Scientist: The target is a bacterial BrnT family toxin, and the binder is a nanobody, numbered sequentially along its chain.

Target: MSFEYDPQKAKTNQQKHGVSFAEAEMVFFDPLAIHDLDPDSTTEERFIAVGMGNMGSLLVVVYTLRGDIIRLISARRATKQERKTYETGI

Starting nanobody: EVQLVESGGGVVQPGRSLRLSCAASGFTFSDAAVHWVRQAPGKGLEWIGYINYEGKIAYNPSLKSLVTISRDDSTNTLYLQMNSLRAEDTAIYYCAKSRRKDRMIFMPSGFEYWGKGTLVTVSS

Where do they meet?

Colleague: The nanobody's CDR3 loop lies across the target's F28 to L37 stretch and reaches its terminal I90, while the framework meets target E45, F47 and L65 to D68. All structures and outcomes here come from computation, not measurement.

Scientist: How does the first trial, D102N+R103S+F106I, fare?

Colleague: It ranks far higher and becomes the working design. N102 adds a backbone hydrogen bond with target I90, and S103 bonds to target H35's backbone. I106 trades target F47 for F28 and I70, perhaps fitting that hydrophobic patch better than a ring, though no mutation earns the credit alone.

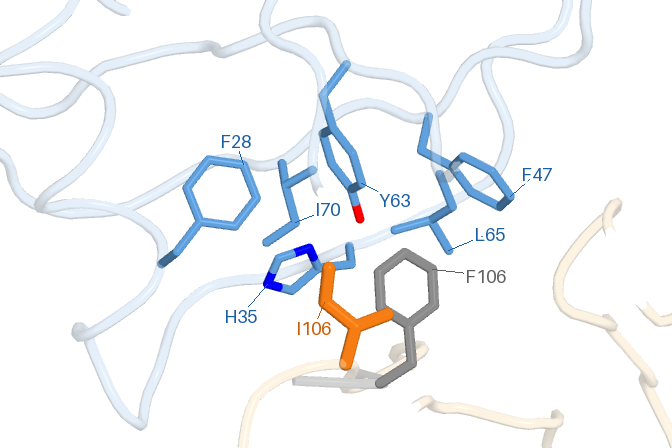
F106I, with the old side chain gray, the new orange, and target residues including F28, F47 and I70 blue. These views use one predicted model apiece and draw its polar contacts as dashes; the discussion ignores those that don't recur across predictions.

Scientist: What about K56Y+S103F+I106S?

Colleague: That ranks far lower, with no reliable pose to inspect. Plausibly, tyrosine forfeits K56's salt bridge to target D36, and serine is too small and polar to replace I106.

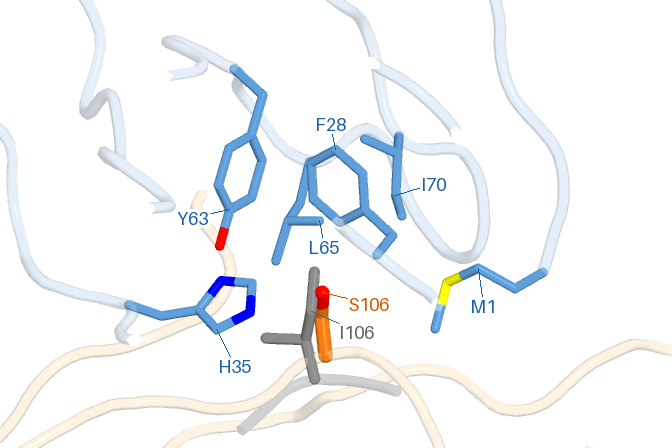
I106S among target F28, Y63, L65 and I70.

Scientist: And R100E+K101R+M104F?

Colleague: Much lower. F104 keeps methionine's contacts, but R101 lets go of target I90, and E100 loses arginine's hydrogen bonds to the backbone of target L32, Y86 and G89. Glutamate cannot donate to backbone carbonyls, which probably contributes.

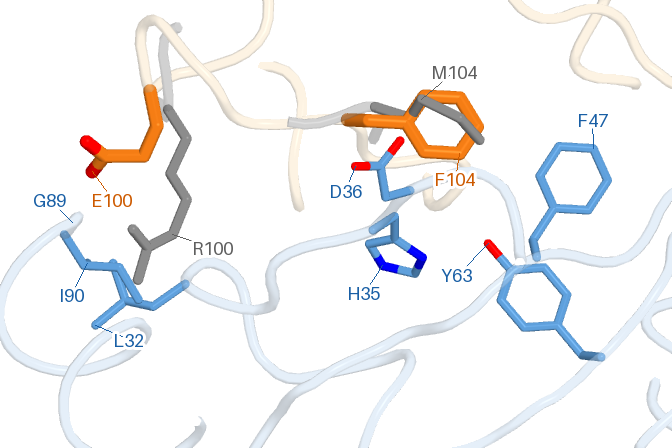
M104F and R100E near target L32, H35, F47 and I90.

Scientist: What does R99W+R100D+G110K do?

Colleague: It ranks far lower, and no dependable complex emerges. In the working design, R99 rests against target P31 and G110 grazes it. Added bulk there, or another acid at binder position 100, could be responsible.

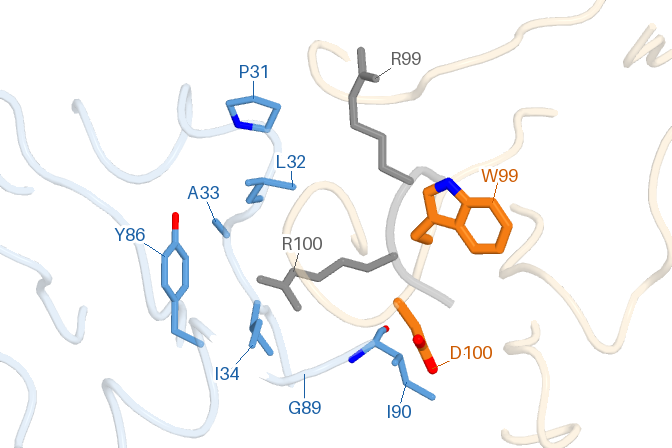
R100D and R99W laid onto the earlier pose, beside target P31, L32 and Y86.

Scientist: How about R100W+N102M+I106A?

Colleague: Far lower too. The pose is uncertain, so I can only infer that tryptophan cannot reproduce R100's bonding network and that alanine underfills I106's patch.

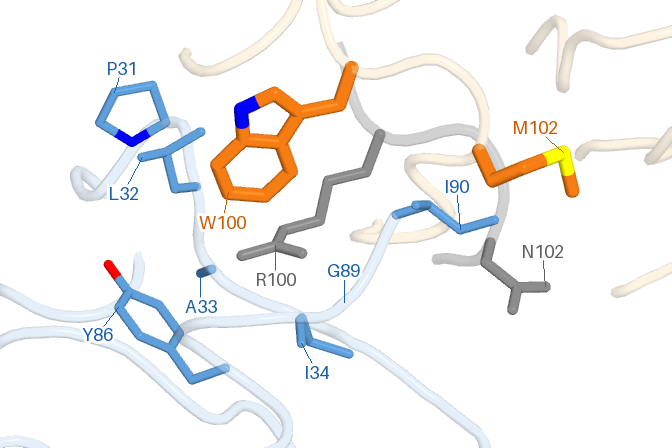
R100W and N102M laid onto the earlier pose, near target L32, G89 and I90.

Scientist: And A58G+R100H+S109N?

Colleague: It falls much lower, again without a trustworthy pose. A58 only brushes target L37 in the working design, and S109 leans on target P31. R100 is more deeply engaged, and histidine may lack its reach.

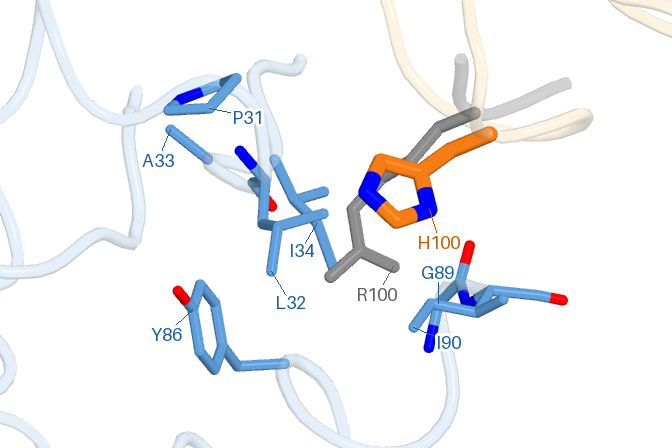
R100H with target L32, Y86 and G89.

Scientist: What comes of I57K+R99F+I105A?

Colleague: It ranks far higher and is carried forward as the working design. F99 keeps arginine's contact with target P31 and adds L32, a nonpolar surface that plausibly suits a ring. Binder position 57 has no stable contact before or after, and 105 remains marginal. Elsewhere, binder W47 meets target F47, A58 meets target L37, and S109 bonds to target F28's backbone. The mutations' shares cannot be separated.

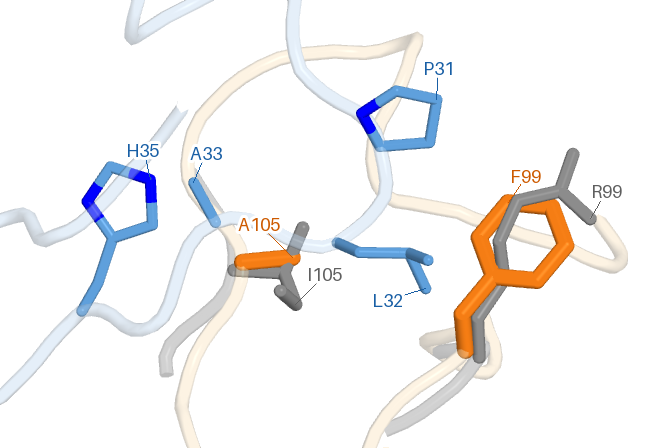
R99F and I105A beside target P31, L32, A33 and H35.

Scientist: Where does A105I+M107F+S109T land?

Colleague: Far lower. I105 and F107 both reach further across the target, including Y63, while T109 moves its hydrogen bond from target F28 to F29. Binder W47 and A58 lose their recent gains, so the bulkier loop may disturb the fit elsewhere.

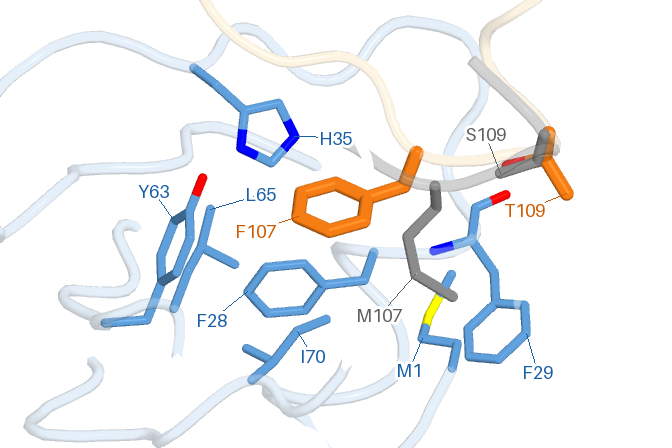
M107F and S109T near target F28, F29 and Y63.

Scientist: And A58K+F99L+S109M?

Colleague: This ranks much lower. K58 gains a salt bridge to target D36, but L99 misses target L32, and M109 loses the bond to target F28. Framework contacts with target G67 and D68 also thin out, and together the losses apparently outweigh the bridge.

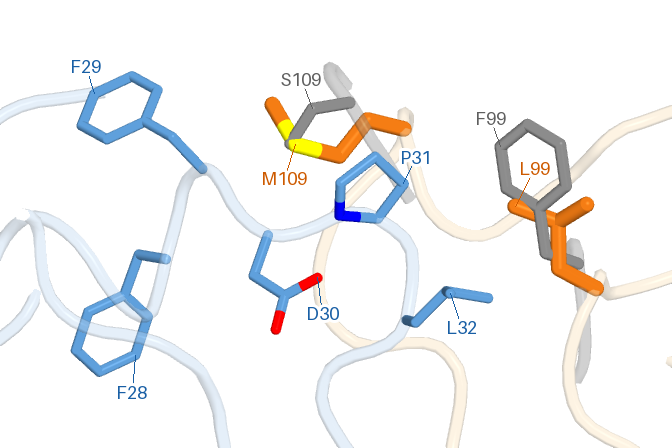
S109M and F99L along target F28, F29, P31 and L32.

Scientist: What happens with N102D+I106F+S109A?

Colleague: It comes out far lower. D102 and the unchanged R100 both lose target I90, and A109 lacks serine's bond to target F28. F106 adds target M1 and Y63, so touching more residues is no guarantee of a better design.

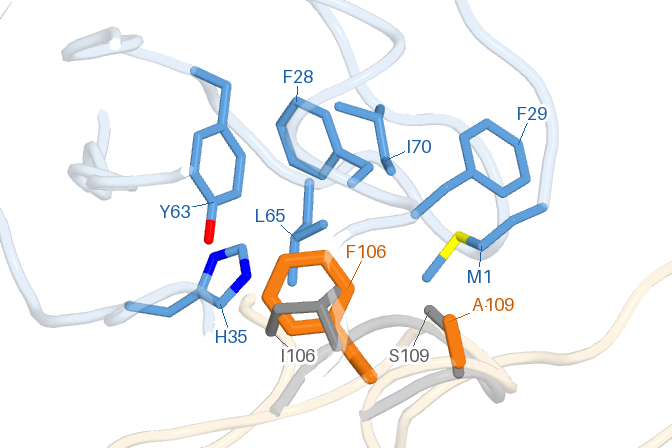
I106F and S109A with target M1, F28, F29 and Y63.

Scientist: How does Y53R+K56R+S103P compare?

Colleague: It ranks lower. None of the new residues holds a steady contact, so the salt bridge to target D36 and serine's bond to target H35 disappear. The pose shifts too, possibly because proline constrains the loop.

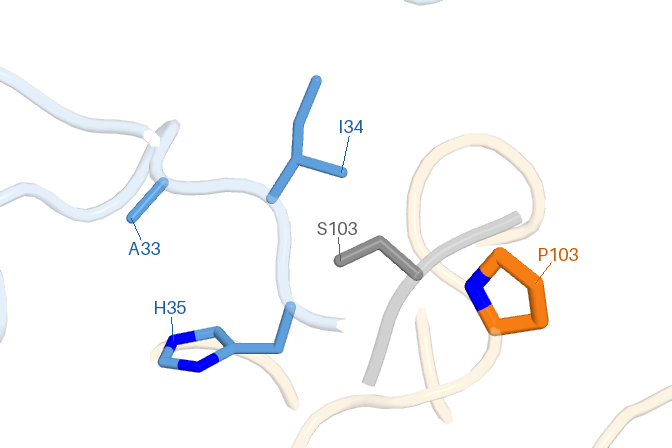
S103P beside target A33, I34 and H35.

Scientist: And M104T+M107G+G110Y?

Colleague: Lower. T104 keeps target H35 but loses D36 and F47. G107 largely vacates target M1, F28 and F29, and although Y110 takes over that surface, it seemingly cannot make up for both methionines.

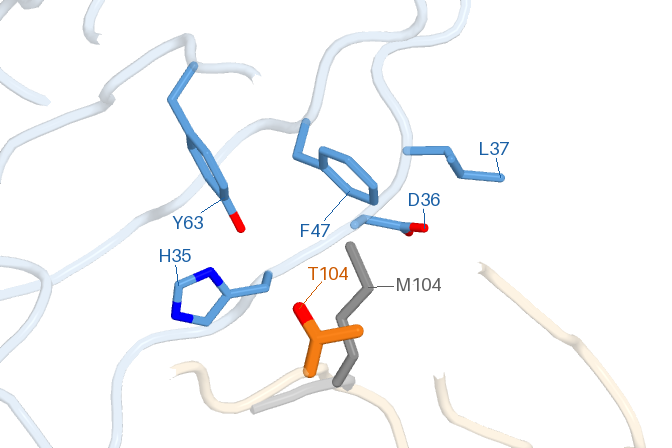
M104T near target H35, D36 and F47.

Scientist: What of Y53F+R100Y+I106N?

Colleague: The ranking is far lower. Y100 still lies against target L32 and I90, but without arginine's hydrogen bonds. Polar N106 merely skims the hydrophobic patch, and F53 loses a faint touch on target I90. The CDR3 changes seem the likelier causes.

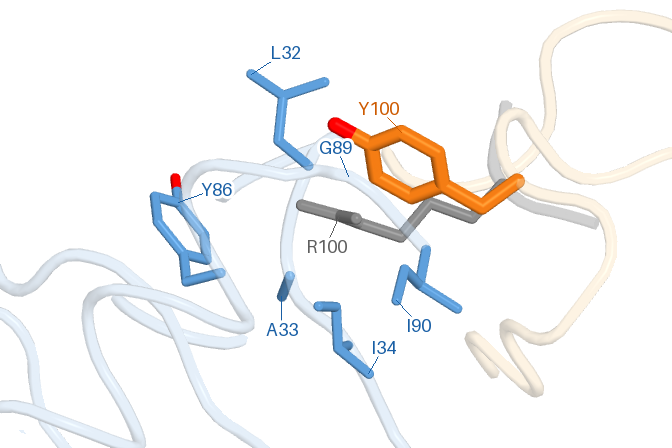
R100Y among target L32, Y86, G89 and I90.

Scientist: And N102D+S103K+S109P?

Colleague: It ranks about level, so the working design stays. D102 releases target I90, K103 releases target I34 and H35, and P109 keeps target F29 without the bond to F28. R100 switches a bond from target G89 to T88. The contacts don't explain the tie, but it suggests those lost bonds are dispensable.

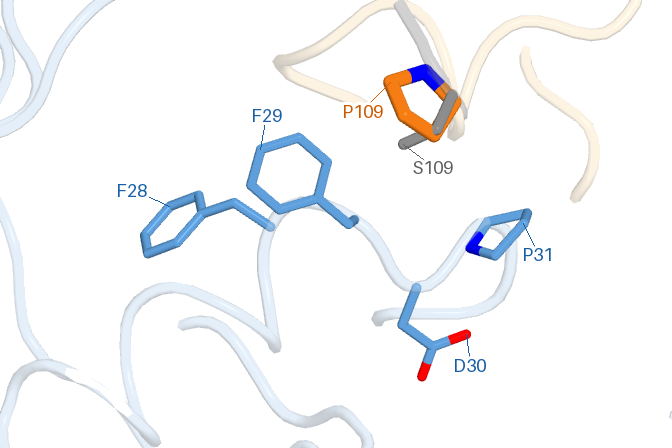
S109P beside target F28, F29 and P31.

Scientist: How does R100Y+N102L+A105T do?

Colleague: It ranks much lower and has no convincing pose. A105 hardly engages the target and N102's contacts appear expendable, so losing R100 is the leading suspect.

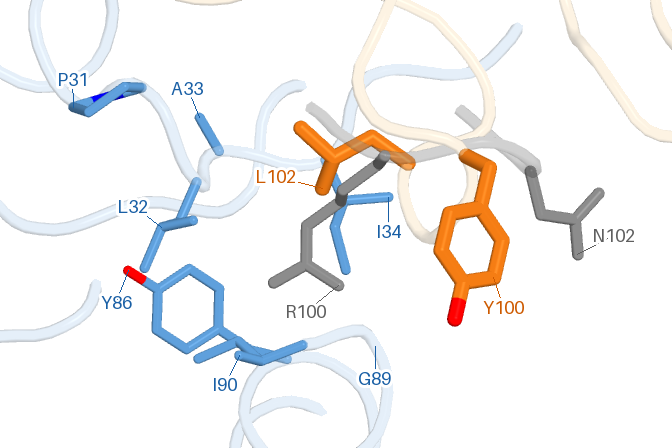
R100Y and N102L near target L32, Y86 and I90.

Scientist: What about F99R+S103G+A105S?

Colleague: That one ranks lower. R99 keeps target P31 but loses L32, G103 gives up target I34 and the H35 bond, and S105 stays peripheral. This fits a preference for phenylalanine at binder position 99 without isolating it.

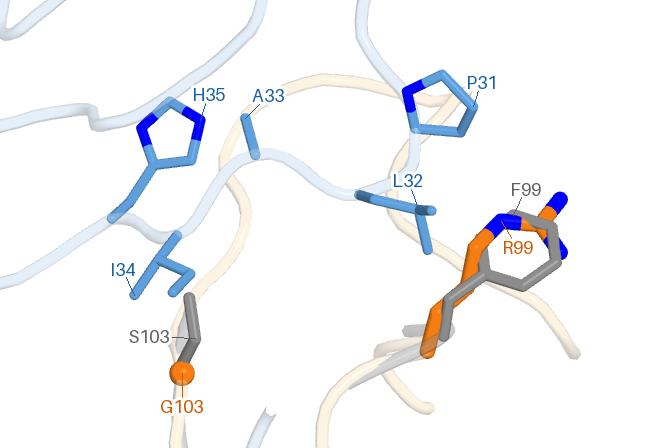
S103G and F99R along target P31, L32, I34 and H35.

Scientist: And F99R+S103D+M107Y?

Colleague: Far lower. R99 again misses target L32, while D103 keeps the bond to target H35 but leaves I34. Y107 exchanges target F28 and F29 for I70, suggesting that flexible methionine suits those rings better.

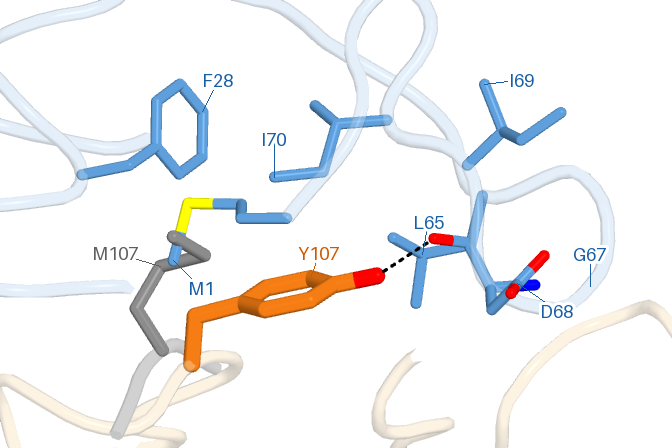
M107Y with target M1, F28 and I70.

Scientist: Which design is best overall?

Colleague: The one carrying I57K+R99F+D102N+R103S+I105A+F106I, which ranks far higher than the start and has a confidently predicted interface.

Final nanobody: EVQLVESGGGVVQPGRSLRLSCAASGFTFSDAAVHWVRQAPGKGLEWIGYINYEGKKAYNPSLKSLVTISRDDSTNTLYLQMNSLRAEDTAIYYCAKSFRKNSMAIMPSGFEYWGKGTLVTVSS

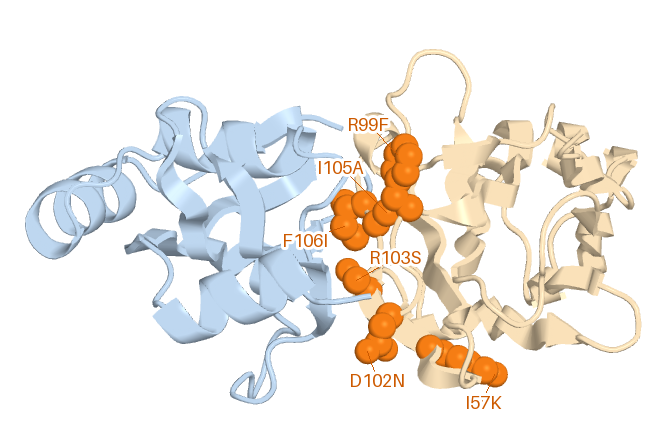
The final complex, with the target pale blue, the binder pale orange and mutated side chains as orange spheres.

Scientist: So what does this target want from a binder?

Colleague: The predictions favor a CDR3 that bonds to exposed target backbone and covers the neighboring hydrophobic surface. On the binder, that means arginine at 100 for the backbone of target L32, Y86 and G89, phenylalanine at 99 over target P31 and L32, and isoleucine at 106 against target H35 and L65. They also favor methionines at 104 and 107, reaching target F47 and the F28 and F29 pair respectively, with a small alanine at 105. Binder K56 pairs with target D36, and the framework holds the target's E45, F47 and L65 to D68 region.

Binder positions 102, 103 and 109 look more tolerant. The predictions disfavor replacing R100, making 106 tiny, polar or aromatic, and putting a ring at 107. Because the mutations always come in groups, each of these preferences remains an inference.